The target is an ATP-binding protein from an unclassified Streptomyces, possibly a single domain of it, with the sequence MQLDAESTPVITSRYPLCVPADPTAPQVARIKGRTGLTMLGWPGSHLDAVEVLGVLVINALEHGTTPGAIRQLHACLSVTETRELLIDATDYNPTFRDFERAVAGELGQGLWRARQLGASISWSAAPDFSSKTVRAAMRPLGRGAL

The starting design is a 75-residue helical minibinder with the sequence ESLEERFEKVLEEDLDDLFDLFERNPDEKSLEELFSAFLSDFYEFFEFNGEDSSEVMEIFERIFERVLRRRRRRR

Folding the sequences together gives this model.
């Protein structure tokens, strides 16, 4: 048996969703996200979560690249066994050069606002470098609660 | 309020909001594509979670028809 020195989140429920890769995407994501959070039984703020989802989708539209005939963006809502909500948005630009500046609010308020809503933001490239995923992690009580 | 009742209420609001979003766009193909994608999201959810989708799909169809009927009356 090989010991894994690194832990990964254990997903207990997952609601994938896709949205058109056009200017309606953030609002479509927010609308669909409300249903997804209900299906997942998320006990935290649905309003905060859908706003963060919208922010990640806007980021994917503005900073990603869309190969030729790609017409959809893929997002996902997941709940972990430790009761965190993971909000993922995937786009086809495998790098995030200005990530630190973006989360600090130096390139606009998007990802910084997601952090103000209690999200921890991270990103990773796909192993084949065809895409990247930006992830927001949220707790059910939000930042500073309790 | 049961989980089913919450799901129906949220779904009805979401479908109504989706109609509002695309009411300014007469391209019915776009709206059909969005509803198909919404339905596909449900199928992927049930596939991942290993649950029977039949009850939720019946609810989806019933709510969709209700929203459609209500919006026709508004004109």
């Amino acid at each position: 048996m090989q010991l894994d020195a690194e832990s990964t989140p254990v997903i207990t429920s997952r609601y994938p969703l896709c949205v058109p890769a056009d200017p309606t995407a953030p609002q479509v994501a927010r609308i669909k996200g409300r249903t997804g959070l209900t299906m997942l039984g998320w006990p935290g703020s649905h309003l905060d979560a859908v706003e963060v989802l919208g922010v990640l989708v806007i980021n994917a539209l503005e900073h990603g690249t869309t190969p030729g005939a790609i017409r959809q963006l893929h997002a996902c809502l997941s709940v972990t066994e430790t009761r965190e909500l993971l909000i993922d948005a995937t786009d086809y630009n495998p790098t995030f050069r200005d990530f630190e500046r973006a989360v600090a609010g130096e390139l606009g308020q998007g990802l910084w606002r997601a952090r103000q809503l209690g999200a921890s933001i991270s990103w990773s490239a796909a192993p084949d470098f065809s895409s990247k995923t930006v992830r927001a992690a949220m707790r059910p009580l939000g930042r500073g609660a309790l | 309020e049961s989980l089913e009742e919450r799901f129906e209420k949220v779904l009805e609001e979401d479908l109504d909001d989706l109609f509002d979003l695309f009411e300014r766009n007469p391209d019915e193909k776009s709206l059909e594509e969005l509803f198909s994608a919404f339905l596909s999201d449900f199928y992927e959810f049930f596939e991942f979670n290993g649950e029977d989708s039949s009850e939720v799909m019946e609810i989806f169809e019933r709510i969709f028809e209700r929203v459609l009927r209500r919006r026709r009356r508004r004109r």

The site on the target has a helical part, running from T24 to L40, and a neighboring strand region that includes S13 to C18. The binder's first helix follows the helical part, with D14 and D17 forming salt bridges to target R34. Its second helix reaches across to the strand, with several phenylalanines around target Y15, T35 and M39, and with D41 paired to target K32. Mutations always refer to the binder, and each variant is built from and compared with the current lead, initially the starting design. All structures and binding outcomes here are predictions, with no affinity measurements behind them.

The variant carrying L3G, L11A, A37I and F42M is predicted to bind worse. In the second helix, I37 gains contact with target C18 and Q72, but M42 keeps none of the phenylalanine's hold on target Y15, T35 and M39. That loss may contribute, although the two truncations in the first helix, at residues that only graze the target, could also weaken the binder's own fold.

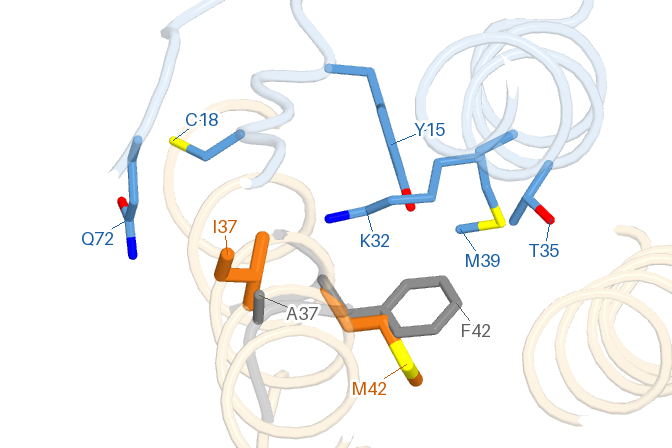
A37I and F42M near target Y15, C18, T35, M39 and Q72, with old side chains in gray, new ones in orange and target residues in blue. Here and below, any dashes link polar atoms that lie close in one sampled model; the discussion ignores those that don't recur across predictions.

D17S with F45M underperforms in silico. Serine still meets target I31 but cannot form the salt bridge to R34, which pairs with binder E13 instead. M45 retains the contacts with target Y15 and M39, yet binder F38, D41 and F42 each lose part of theirs, suggesting that a rigid ring at position 45 helps seat the second helix.

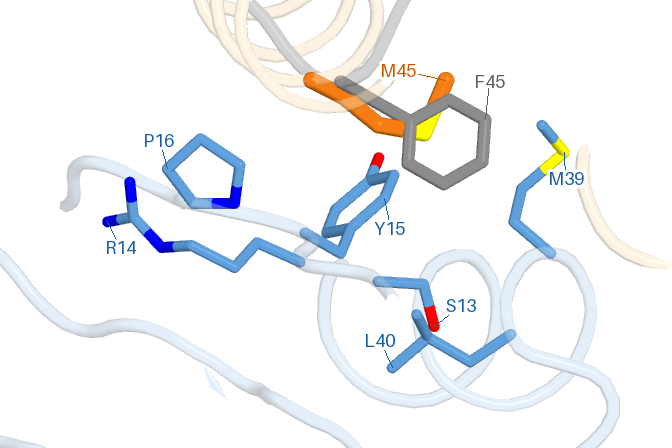
F45M beside target Y15, M39 and L40.

The pair F46W and N49D comes out behind in the prediction. Tryptophan rests on target M39 as phenylalanine did, gaining no partner for its extra bulk. D49 gives up the asparagine's light contact with target T12, S13 and R14. These small differences do not clearly explain the result.

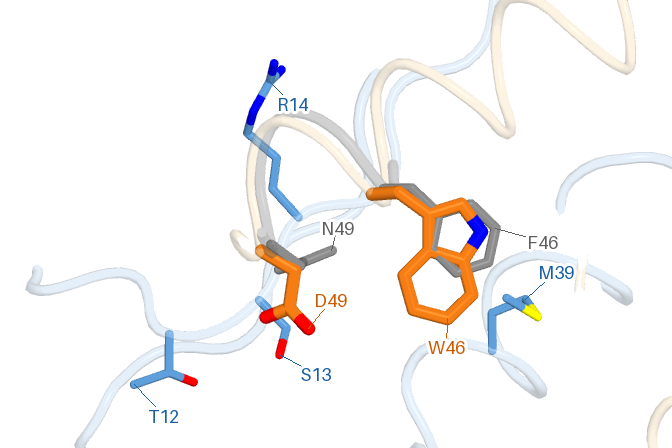
F46W and N49D with target T12, S13, R14 and M39.

Combining V10A, E13N, F46Y and N49D makes the design much less likely to bind, by the model. In the first helix, A10 touches target T35 instead of R34, and the unmutated D14 loses its close fit against R34 and its hydrogen bond to the T35 backbone. Y46 also leaves target M39. Both helices are disturbed, so no single mutation can be blamed.

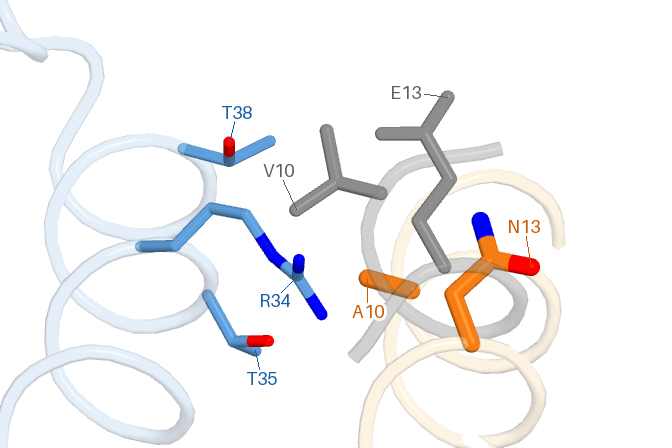
V10A and E13N facing target R34, T35 and T38.

With D17N and F48Y, the binder is predicted to bind worse. Neutral N17 stays against target I31, while E13 again takes over the pairing with R34. At the far end of the second helix, Y48 keeps target R14 but loses I11 and S13, perhaps because its hydroxyl makes the ring harder to settle against the strand.

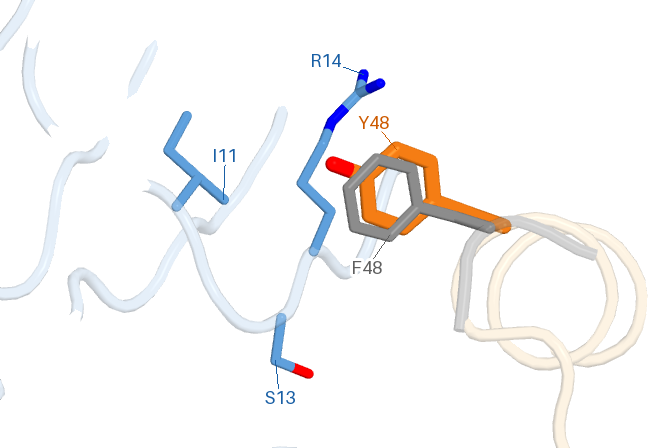
F48Y beside target I11, S13 and R14.

L21F and F38W together leave the prediction essentially unchanged. F21 covers the same target residues as leucine, T24 and Q27. W38 keeps target K32 and T35 and adds a hydrogen bond to Y15, but binder D41 loses Y15 and F42 loses M39. The larger rings appear to trade contacts without a net gain.

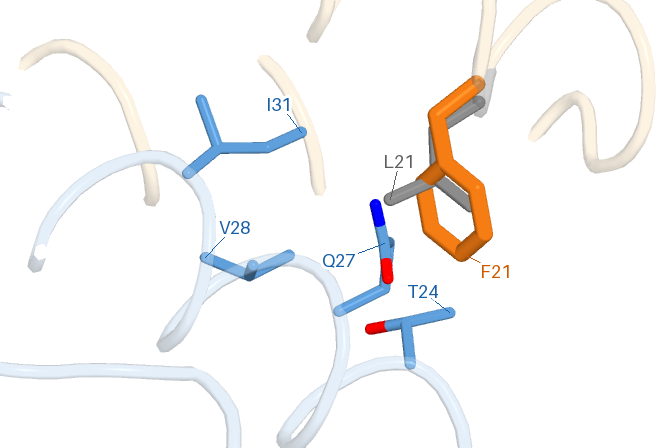
L21F near target T24, Q27, V28 and I31.

The V10T and E51M variant underperforms the current lead in silico. Position 51, in a loop, is clear of the target before and after. Threonine matches valine in size but is polar, and it shifts from target R34 to T35 as D14 loses its hydrogen bond to the T35 backbone. The same pattern accompanied V10A, which suggests that valine helps hold D14 in place.

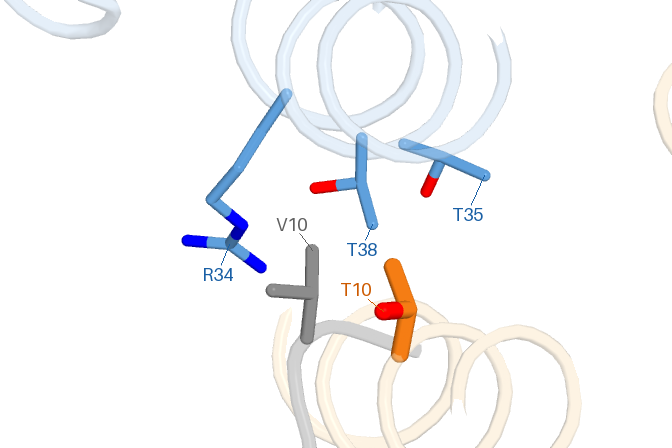
V10T among target R34, T35 and T38.

D14S with D41E comes out far behind in the prediction. The model cannot place this binder reliably, so its contacts are unknown. In the current lead, D14 lies against target I31, pairs with R34 and hydrogen-bonds to T35, while D41 pairs with target K32. A short, uncharged serine could hardly reproduce the work of D14, but this variant alone cannot separate the two mutations.

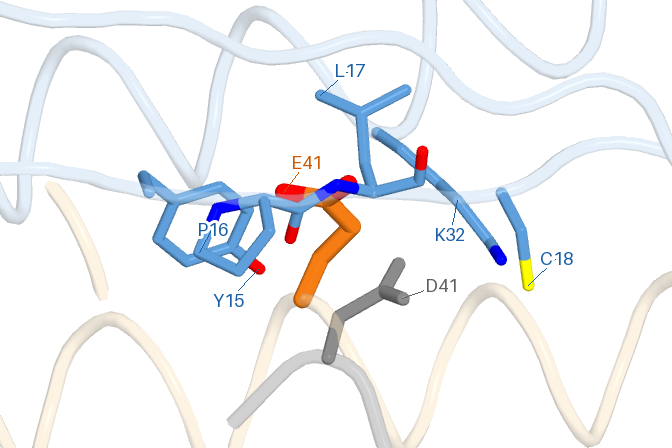
D41E near target Y15, P16, L17, C18 and K32, with the variant laid onto the earlier design's pose.

The variant with L34V, D41E, V56A and R72E is predicted to bind much better, and it becomes the current lead. E41 keeps the salt bridge to target K32, and its extra methylene lets it lie along Y15, P16 and L17 and hydrogen-bond to the backbone of C18. V34 adds target V28 to its contact with P20, although binder F42 loses Y15 and T35. A56 and E72, in the third helix, are away from the target. E41 is the likeliest contributor, and its fit here points to D14S as the cause of the preceding setback.

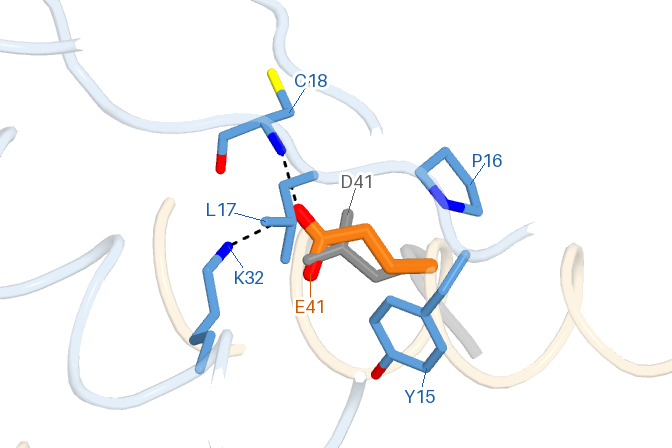
D41E with target Y15, P16, L17, C18 and K32.

Adding L3R and M57Y makes no appreciable difference in silico. R3, near the start of the first helix, only brushes target T38 and M39, and position 57 in the third helix remains outside the interface. Small gains by binder F7 and L11 do not change the outcome.

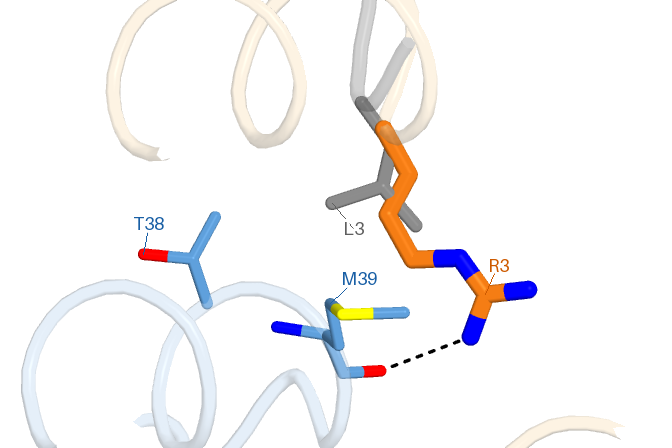
L3R near target T38 and M39.

F42M with N49E outperforms the current lead in silico, and both mutations are carried forward. M42 touches target Y15 as well as M39, whereas F42 in this background reached only M39. E49 turns a glancing contact into a hydrogen bond with target S13, a reach that the shorter aspartate never showed. Binder F45 also gains target L40, while F48 loses I11. Since M42 made no lasting contact when tried in the starting design, its fit probably depends on its neighbors, including E41.

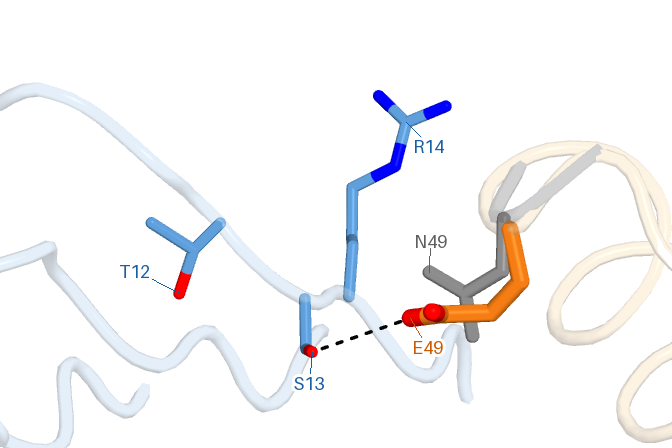
N49E beside target T12, S13 and R14.

By the model, L18R with F46I is far less likely to bind. No dependable complex emerges. In the current lead, L18 in the first helix sits against target V28 and I31, a hydrophobic patch where burying an arginine would be costly. That is a plausible cause, though replacing the ring that meets target M39 with a branched isoleucine may add to it.

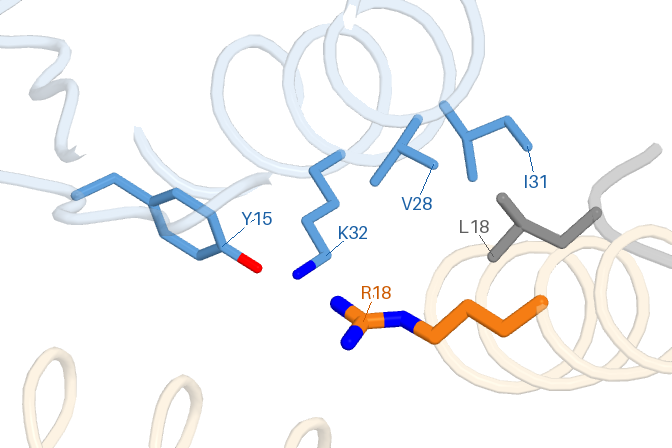
L18R near target Y15, V28, I31 and K32.

L3R and A37D give a variant that is about level in the prediction. R3 again stays at the margin. D37, in the second helix, contacts target C18 and hydrogen-bonds to Q72, but the cost of stripping water from a carboxylate may offset what the bond provides.

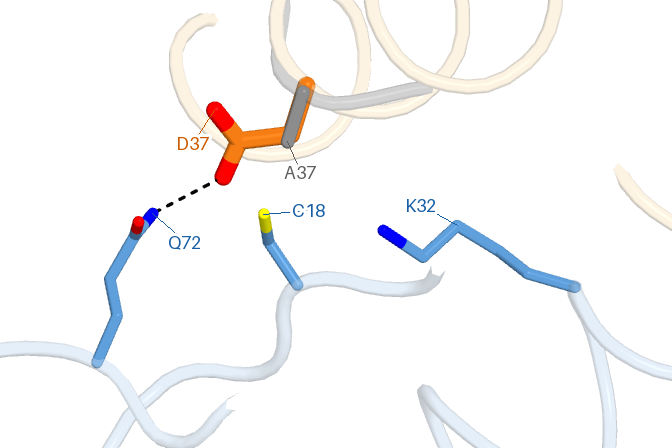
A37D with target C18, K32 and Q72.

The variant with F7I and L15I is predicted to bind better and takes over as the current lead. I7 keeps target M39 and exchanges T35 for T38, so a compact aliphatic side chain may suit this end of the target helix better than a ring. Position 15 does not engage the target in either form, and any effect there would probably act through the binder's fold.

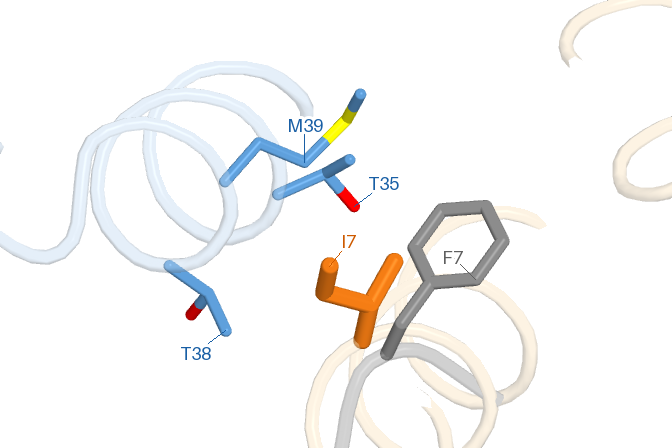
F7I beside target T35, T38 and M39.

S30A with F46Y neither gains nor loses noticeably in silico. In the loop between the first two helices, A30 gives up contact with target P20 and a hydrogen bond to D22, and several contacts with target T24 and V28 fall away too. Y46 stays on target M39 this time. The loop's hydrogen bond seems dispensable, and tyrosine at position 46 is tolerated in this setting.

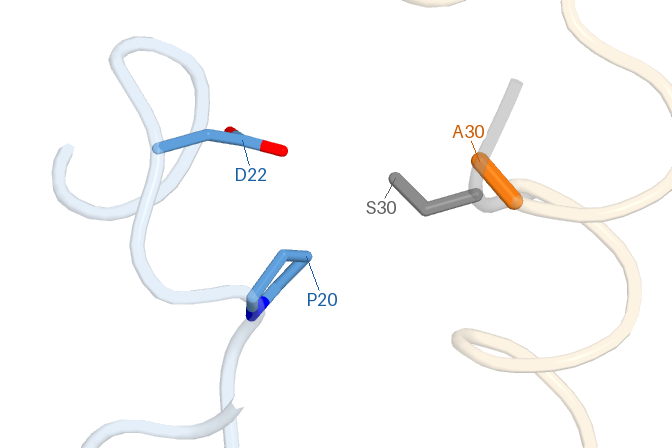
S30A near target P20 and D22.

D17K and E44D leave the design about as likely to bind, by the model. K17 still touches target I31 but places a positive charge near R34, which once more pairs with binder E13. D44 keeps the contact with target P16. The salt bridge from position 17 therefore appears replaceable, and its loss alone is a doubtful explanation for the D17S and D17N results.

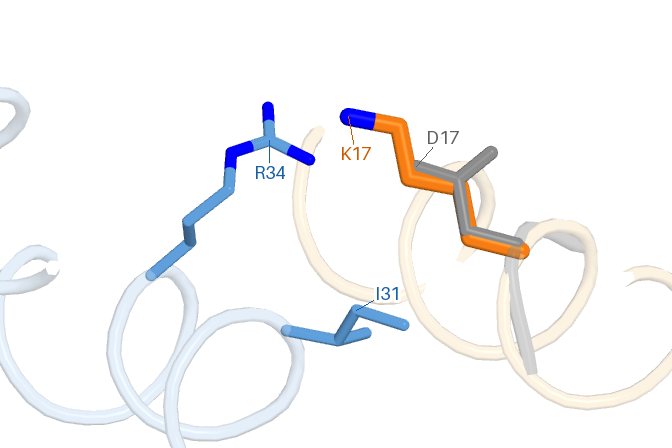
D17K beside target I31 and R34.

The combination of D17T, E28D, F38W and E49V is predicted to bind much worse. The binder shifts on the target, and T17, D28 and V49 all lose their contacts, including the hydrogen bond to target S13. W38 leaves target K32 and T35 and merely skims I31. Binder D14 no longer hydrogen-bonds to target T35, and L18 loses V28. The damage spans the interface and cannot be assigned to one mutation.

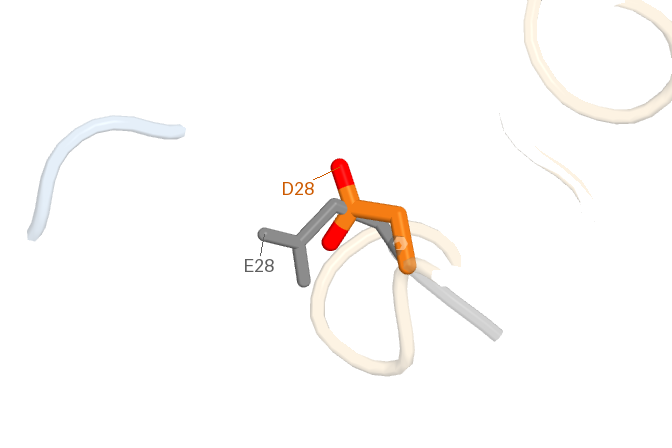
E28D with the old binder laid onto the new pose, where no target residue is close enough to be drawn.

The best design overall carries F7I, L15I, L34V, D41E, F42M, N49E, V56A and R72E. It is predicted to bind much better than the starting design, with a confidently modelled interface, and its sequence is ESLEERIEKVLEEDIDDLFDLFERNPDEKSLEEVFSAFLSEMYEFFEFEGEDSSEAMEIFERIFERVLRRRERRR

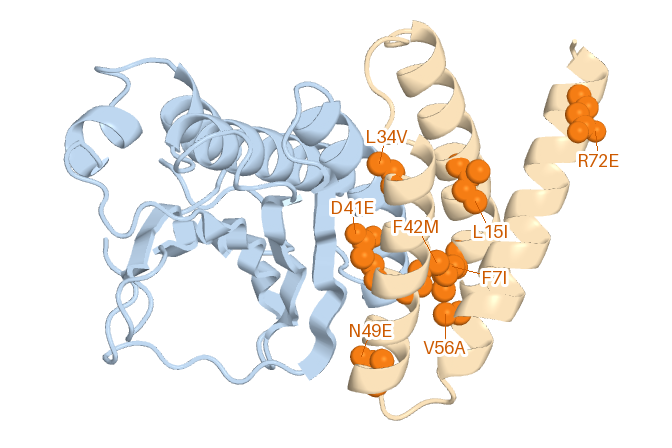
The final complex, with the target in pale blue, the binder in pale orange and the side chains that differ from the start as orange spheres.

The predictions favor a binder with an acidic anchor on each of its first two helices: aspartate at 14 for target R34 and T35, and glutamate at 41, long enough to join target K32 to the backbone of C18. A glutamate at 49 extends the interface to target S13. Around these, the favored side chains are nonpolar: I7 and V10 along target R34, T38 and M39; L18 and V34 around target V28; and F38, M42, F45 and F46 over target Y15, T35 and M39, with F48 against the strand. Most of these preferences are inferred from mutations made in groups. Binder positions 3, 30 and 37 appear permissive, as does 17 when E13 can pair with target R34. The predictions argue against removing the carboxylate at 14, putting a charge at 18, shrinking or polarizing position 10, and placing aspartate or valine at 49, and they show no benefit from larger aromatic rings.